# Fitting a minibinder to the helices of a YbaB/EbfC protein

The chemical problem at this site was how to cover exposed aromatic and aliphatic side chains while accommodating the charged groups among them. The target was a nucleoid-associated protein of the YbaB/EbfC family from Pseudonocardiaceae, possibly a single domain of it, and the binder was a helical protein of 84 residues.

Target sequence: MAGIDRWAQGFTEKAQRYQAAQAETEQLRLTASGPGGVVRVTVGADGNVTALELGNKVRTMPPEELAAQILDTMRRAQSGIADRVSEVMSGHLGEEDPQTRTEMLDALRTRFPRMDDEEDEEAPPPPAAQHQDRTPPEDDEDNAPW

Starting binder: SREERARQMRAFRRETERLNRAAKRKARTVTTPEGAELVSDSLAMAAAARMAFFLFPGPDELSVRLFGKLLPRLRSLMRRLDAQ

The predicted pose of the binder on its target:
């Protein structure tokens, strides 16, 4: 008799654990800093930026460099999302329902690749775009026989 | 197309809410261990799907592919709830 009662309570607790994992995931925040701490970005687990902080040294940066640092810092913050969500799921769910968990985590790693995976991969060689101006875009036809 | 993917995502959300409501209704009348397990599994699946909607809110191909992999289990649970 006691085993049946605990069995029923166990099934209710399973659903509550999933709901707790959902709630904690919605509260996740991940922060990364760029070089020298000039750029700092915080994201949620959905990848949305929730905070962007710029230090005073941005006033002396070329705009293109600042834009690149913001994007790189954002990508670095996002790169931890899959691992943080995996920790939340393991903390609440243990090893239950590994198929659904694996599918969600694989999708997260596709959208927000780990920084190690990107740094460890050999960068594709640039296209052999050495020149592209050997043929001027405007053929003035100045060379054309008139 | 983006419009087609948006329709698919809305359909997945509707299926998730249907499952959640059906499981809550069944919970009021369940009297067997098998029925209780089905209710628990259904509520857990709805919560997992809601977590996935938070993580993948947009109607891009990756999101639709993920939910397409989850949908057979959602529908299997729903059919079992209806048969109870």
């Amino acid at each position: 008799m006691a085993g049946i009662d605990r069995w029923a309570q166990g099934f209710t607790e399973k659903a509550q654990r999933y709901q707790a994992a959902q709630a904690e995931t919605e509260q996740l925040r991940l922060t990364a800093s760029g070089p020298g701490g000039v750029v700092r970005v915080t994201v949620g687990a959905d990848g949305n930026v929730t905070a962007l902080e710029l230090g005073n040294k941005v006033r002396t940066m070329p705009p293109e460099e600042l834009a690149a640092q913001i994007l790189d810092t954002m990508r670095r913050a996002q790169s931890g999302i899959a691992d943080r969500v995996s920790e939340v799921m393991s903390g609440h769910l243990g090893e239950e329902d590994p198929q659904t968990r694996t599918e969600m985590l694989d999708a997260l790693r596709t959208r927000f690749p780990r920084m190690d995976d990107e740094e460890d991969e050999e960068a594709p060689p640039p296209p052999a775009a050495q020149h592209q101006d050997r043929t001027p875009p405007e053929d003035d036809e100045d060379n054309a026989p008139w | 197309s983006r419009e087609e993917r948006a329709r698919q995502m809305r359909a997945f959300r509707r299926e998730t809410e249907r499952l959640n409501r059906a499981a809550k209704r069944k919970a009021r009348t369940v009297t067997t261990p098998e029925g209780a397990e089905l209710v628990s599994d259904s509520l857990a699946m709805a919560a997992a799907a809601r977590m996935a909607f938070f993580l993948f809110p947009g109607p891009d191909e990756l999101s639709v592919r993920l939910f397409g992999k989850l949908l057979p289990r959602l529908r299997s649970l729903m059919r079992r709830l209806d048969a109870q």

All structures and effects on binding were computational judgments from a model of the interface, and none was measured.

In the starting design, the first lead, binder helix 2 ran along target W7, F11, Y18 and T25. The following loop and helix 3 met the target helix spanning T100 to R111. Each mutant was built on the current lead and compared with it.

## 1. P33V and A36W

Together, P33V and A36W in helix 2 were predicted to leave binding about the same, and neither was kept. Valine sat closer against target W7 than proline had, and tryptophan added target A8 to alanine's contacts with W7 and F11. Binder K69 lost its salt bridge to target E103, perhaps offsetting the extra packing.

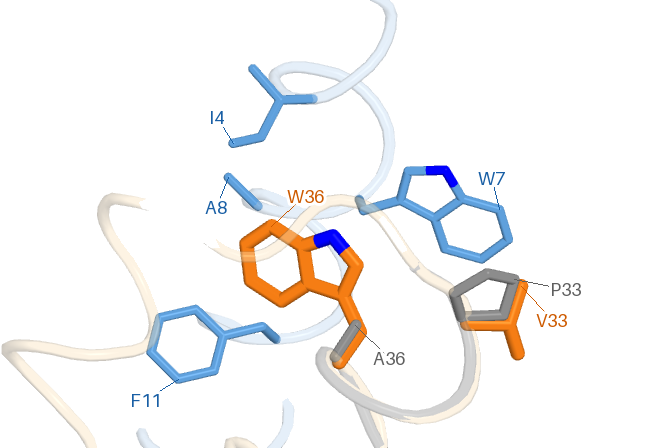
A36W and P33V near target W7, A8 and F11, with the old binder laid onto the new pose, old side chains gray, new ones orange and target residues blue. Each close-up shows one of several predicted models, with close polar atoms joined by dashes; the text counts only contacts that most of the models share.

## 2. E37R and D60P

The pair E37R and D60P was predicted to destabilize the complex and was dropped. Arginine gave helix 2 a new contact with target F11, but proline in the loop removed aspartate's salt bridge to target R111. That loss was a plausible cause, although neither replacement was tested alone.

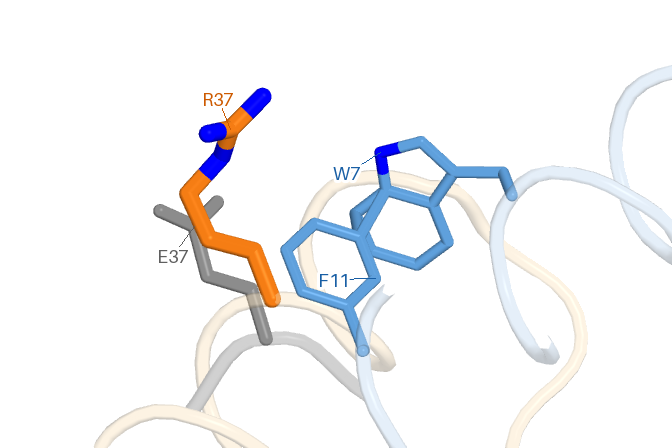
E37R beside target W7 and F11.

## 3. F56W

F56W, in the loop after helix 2, was predicted to diminish binding, so phenylalanine stayed. Its ring had rested against target A107, L108 and R111. Tryptophan lost R111, and binder D60 lost its salt bridge to the same residue, suggesting that the larger ring disturbed its surroundings.

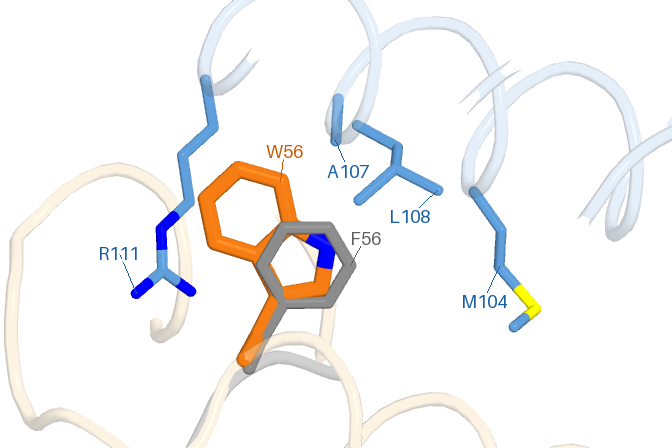
F56W with target A107, L108 and R111.

## 4. S40V and M51T

Combining S40V with M51T in helix 2 was predicted to be severely damaging, and both were discarded. Serine had touched target F11, while methionine had reached target A21, Q22, T25 and M89. The mutant could not be placed reliably, so its contacts were unknown. Threonine's short reach may have mattered, as may putting two β-branched residues into a helix.

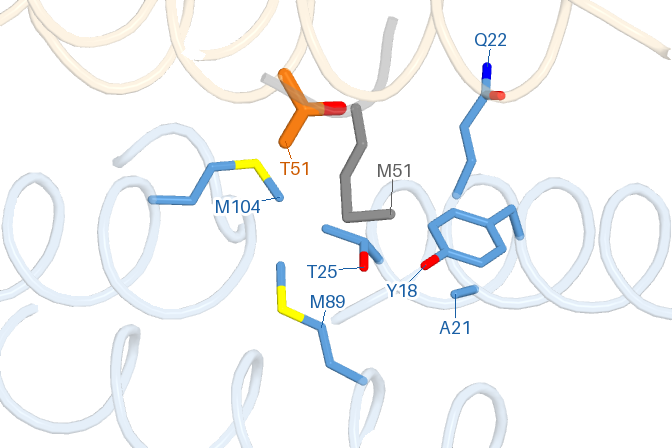
M51T laid onto the earlier design's pose, near target A21, Q22, T25 and M89.

## 5. E37F

E37F was predicted to be neutral, leaving the current lead in place. Neither glutamate nor phenylalanine held a lasting target contact from this helix 2 position, so the added hydrophobic surface apparently went unused.

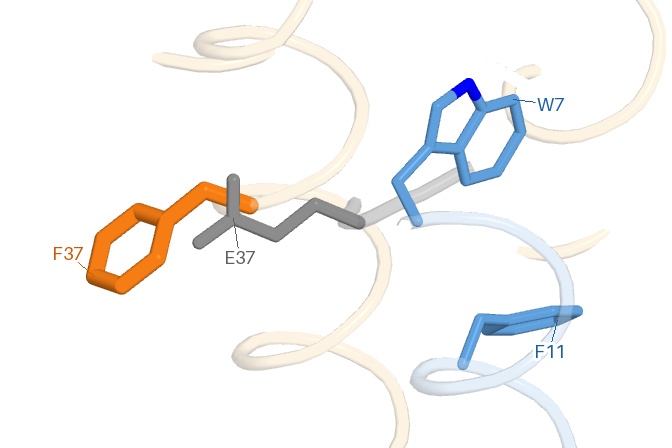
E37F near target W7 and F11.

## 6. F56M

The loop replacement F56M was predicted to be tolerated, without a gain that would carry it forward. Methionine retained target A107 and R111 but lost L108. A flexible nonpolar chain seemed an adequate substitute for the ring.

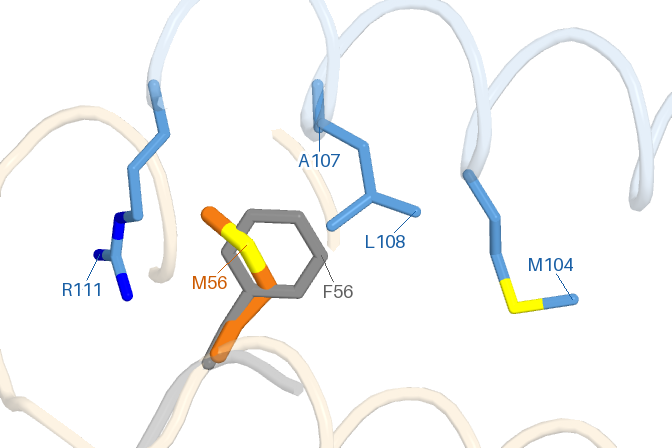
F56M alongside target A107, L108 and R111.

## 7. R50M and L55V

R50M with L55V, late in helix 2, was predicted to diminish binding and was set aside. Methionine only grazed target Q22, against which arginine had rested. Leucine had reached target T25, A45, V85 and L108, whereas the shorter valine kept only L108. Both replacements thinned the packing, so either could have been responsible.

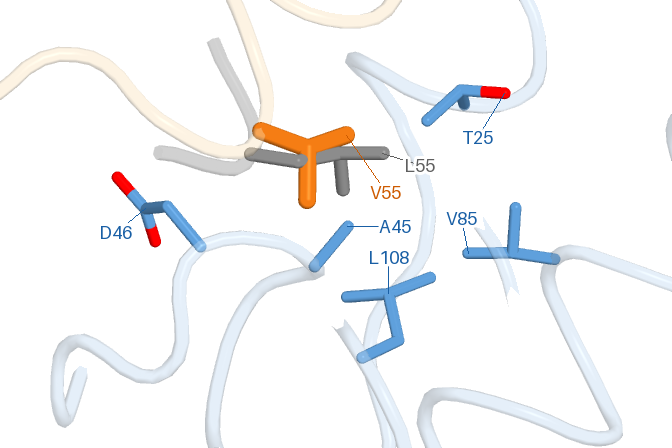
L55V among target T25, A45, V85 and L108.

## 8. A47N

A47N, midway along helix 2, was predicted to stabilize the complex, and this mutant became the current lead. Asparagine lay against target Y18, as alanine had. Elsewhere, binder V30 and L43 gained target F11, and a hydrogen bond from binder S40 to target K14 replaced the salt bridge from binder D41. The benefit may have come from this resettling, since the new side chain's own contact did not explain it.

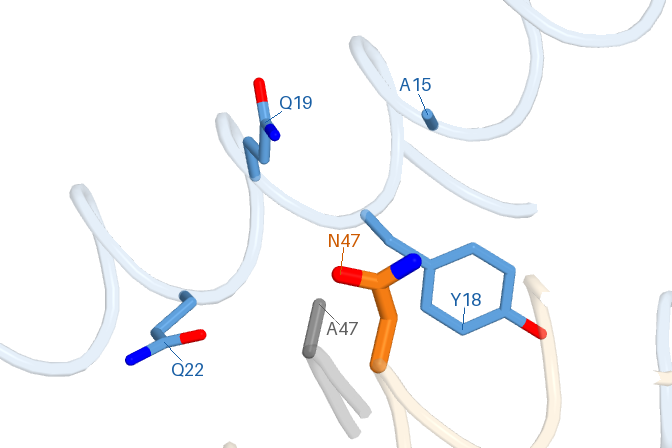
A47N with target A15, Y18, Q19 and Q22.

## 9. T31S and L77I

A mutant carrying T31S in the first loop and L77I in helix 3 was predicted to destabilize the complex and went no further. Binder position 31 only brushed target W7 in either form, and position 77 stayed off the interface. Binder M51 lost target A21 and M104, but the local contacts did not reveal why.

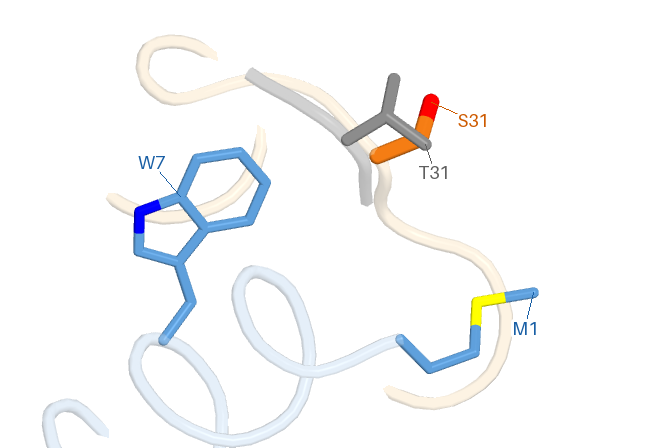
T31S near target M1 and W7.

## 10. A44E and R73D

A44E and R73D together were predicted to make little difference and were not adopted. In helix 2, glutamate kept alanine's packing against target Y18, hydrogen-bonded to it and formed a salt bridge with target K14. In helix 3, the charge reversal removed arginine's salt bridge to target D97. Gain and loss may have cancelled.

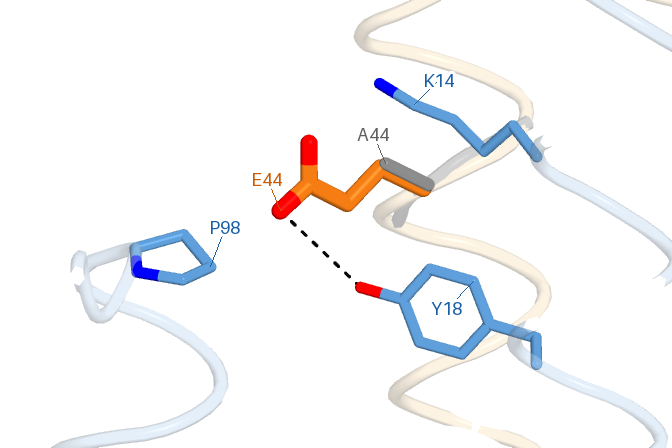
A44E near target K14 and Y18, with the old binder laid onto the new pose.

## 11. A23V and M51F

Pairing A23V with M51F was predicted to boost binding, and both joined A47N in the current lead. Position 23 in helix 1 had no lasting target contact before or after. Phenylalanine kept methionine's contacts with target A21, Q22, M89 and M104 and added T25. A broad, rigid ring bridging these helices seemed the likelier contributor, though it was not tested separately. Nearby, binder N47 left target Y18 and hydrogen-bonded to the backbone of target A15.

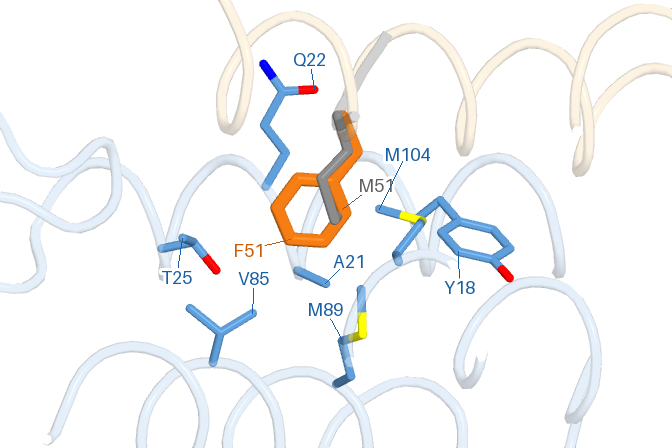
M51F among target A21, Q22, T25, M89 and M104.

## 12. F56Y

F56Y was predicted to destabilize the complex greatly and was rejected. Tyrosine preserved the ring's contacts with target A107, L108 and R111, and added hydrogen bonds to the target backbone at M104, A107 and L108. Neighboring binder L55, however, lost target A45 and L108. Accommodating the hydroxyl may have cost more in desolvation and packing than those bonds returned.

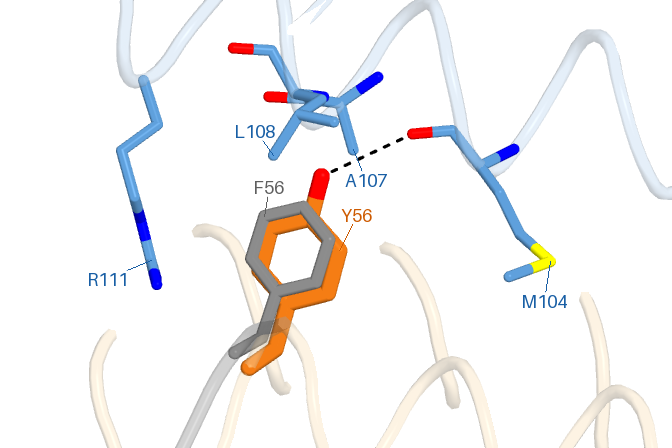
F56Y beside target M104, A107, L108 and R111.

## 13. L66Y

In helix 3, L66Y was predicted to diminish binding sharply, so leucine remained. Tyrosine added target M104 to leucine's contact with E103, but binder A52, K69 and R73 lost their packing against target M104, E103 and Q99, respectively. The bulkier ring probably displaced its neighbors.

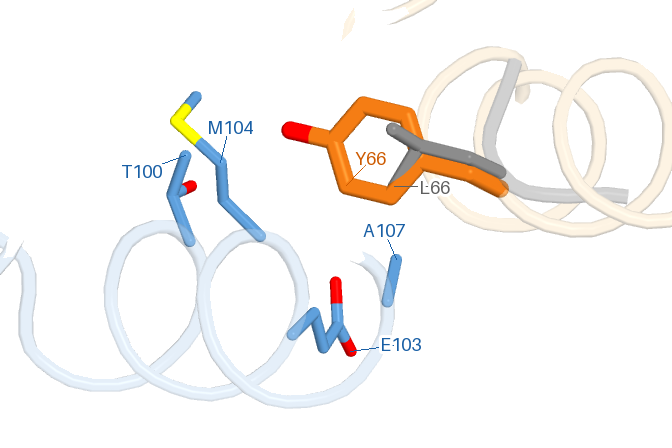
L66Y with target T100, E103, M104 and A107.

## 14. A44Q

A44Q was predicted to be tolerated, and the current lead stood. Glutamine kept alanine's contacts with target K14 and Y18 and added a hydrogen bond to target E96. Such bonds compete with water, which could explain the absence of a gain.

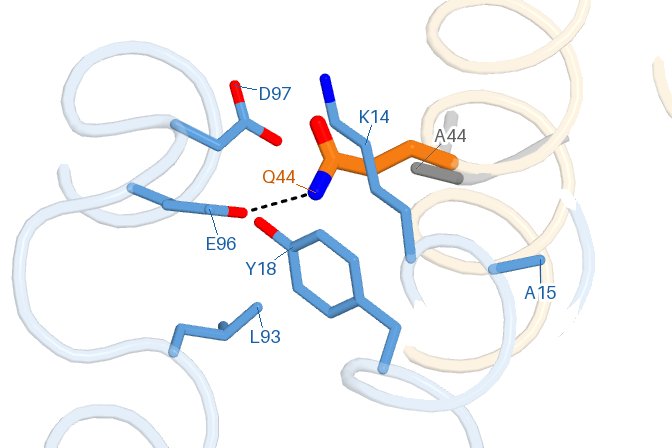
A44Q near target K14, Y18 and E96.

## 15. N20D and N47A

N20D together with the reversion N47A was predicted to be advantageous, making this mutant the current lead. Position 20 in helix 1 made no persistent target contact in either form. Alanine traded asparagine's hydrogen bond to the target A15 backbone for packing against A15 and Y18. Since asparagine had been favored earlier, the preference may have changed once binder F51 was present, or D20 may have helped indirectly.

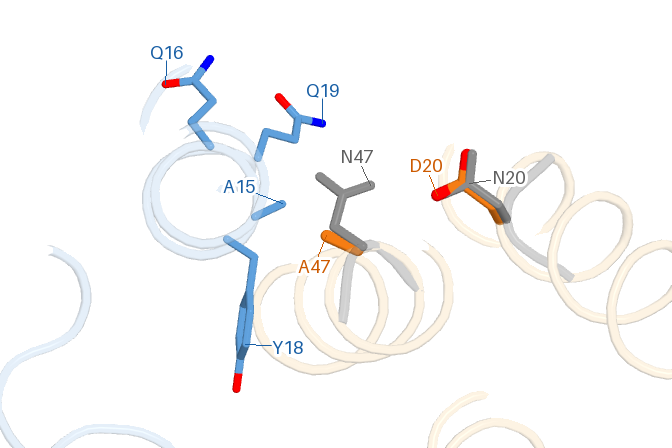
N47A and N20D, with target A15, Q16, Y18 and Q19.

## 16. F51R

F51R was predicted to be damaging and was not retained. Arginine still lay against target M89 and M104 and made a backbone hydrogen bond with Q22, but the ring's packing against target A21, Q22 and T25 disappeared. The binder shifted, and its D41 lost the salt bridge to target K14. A charged group seemed poorly suited to this largely nonpolar patch.

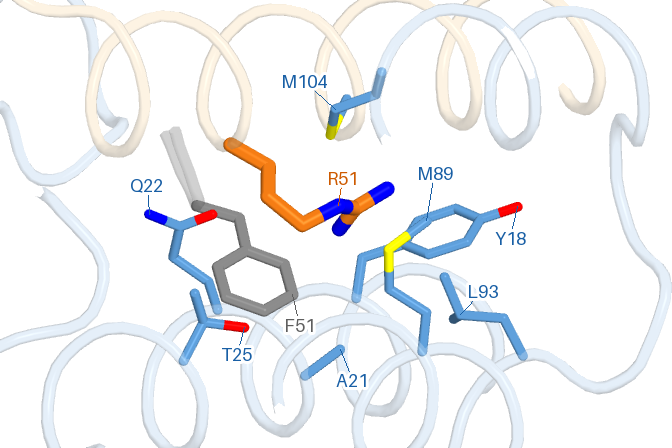
F51R among target A21, Q22, T25, M89 and M104.

## 17. R13K and A49I

R13K in helix 1 and A49I in helix 2 were predicted to leave binding essentially unchanged, and neither was carried forward. Old and new side chains alike lacked stable target contacts, consistent with that result.

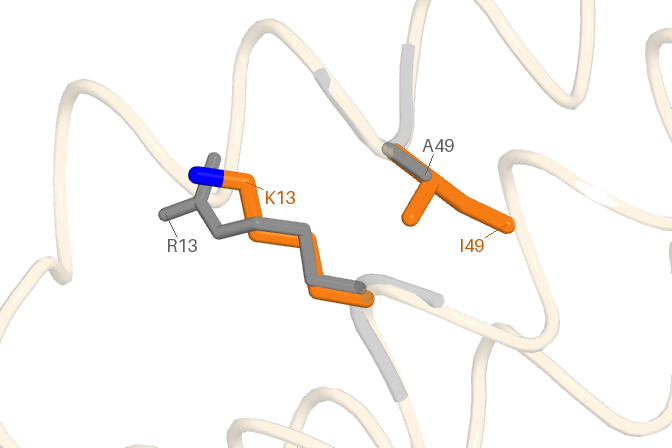
R13K and A49I, with no target residue close enough to draw.

## 18. F51L and R73S

F51L combined with R73S was predicted to be strongly damaging, and the current lead was kept. Leucine held target Q22, T25 and M104 but lost A21 and M89. Serine gave up arginine's packing against target Q99, hydrogen bond to T100 and salt bridge with E103. Losing binder R73 had been tolerated alongside A44E, which hinted at the ring's importance, but arginine had different partners then, so the cause remained unresolved.

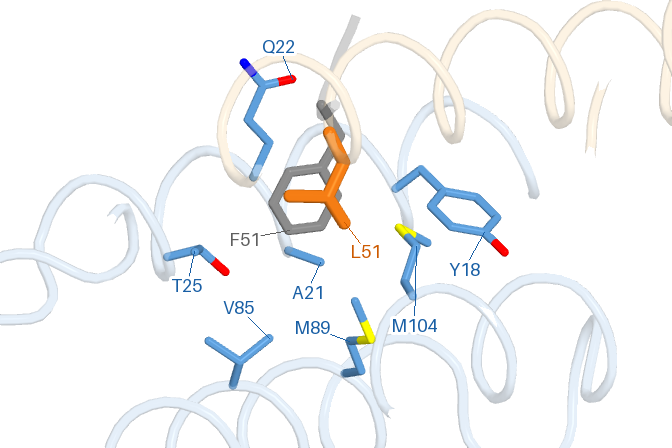
F51L with target A21, Q22, T25, M89 and M104.

## The best design and what this target wants

The best design came from mutant 15. It differed from the start by N20D, A23V and M51F, and was predicted to form a far more stable complex, with a confidently modelled interface.

Final binder: SREERARQMRAFRRETERLDRAVKRKARTVTTPEGAELVSDSLAMAAAARFAFFLFPGPDELSVRLFGKLLPRLRSLMRRLDAQ

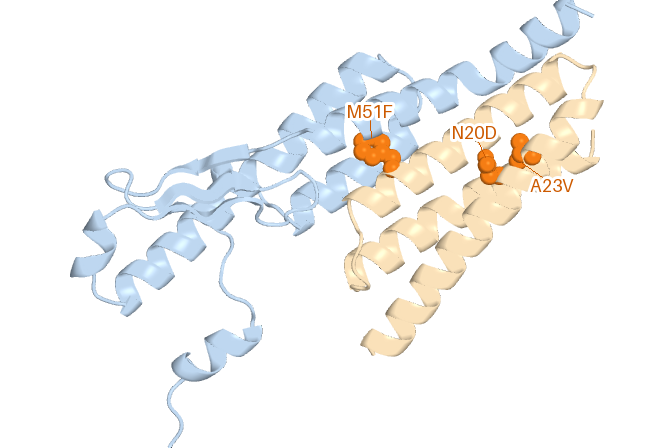
The whole final complex, with the target pale blue, the binder pale orange and side chains that differ from the start as orange spheres.

The predictions favored a nonpolar center built around binder F51, whose ring spanned target A21, Q22, T25, M89 and M104. Beside it, they favored keeping binder L55 against target V85 and L108, and phenylalanine or methionine at binder position 56 against target A107 and R111. Small binder residues at 36, 40, 44 and 47 sufficed along target W7, F11 and Y18, although 36 and 44 accepted larger ones and the choice at 47 appeared to depend on context. Around this center, binder D41, D60 and R73 supplied complementary charges to target K14, R111 and E103.

The predictions disfavored arginine at binder position 51, tryptophan or tyrosine at 56, and tyrosine at 66. Shorter side chains at 51 or 55 and proline at 60 also looked risky, though they appeared only in paired replacements. Overall, the models favored broad nonpolar packing that left neighboring contacts intact, and extra hydrogen bonds alone were no guarantee of a predicted gain.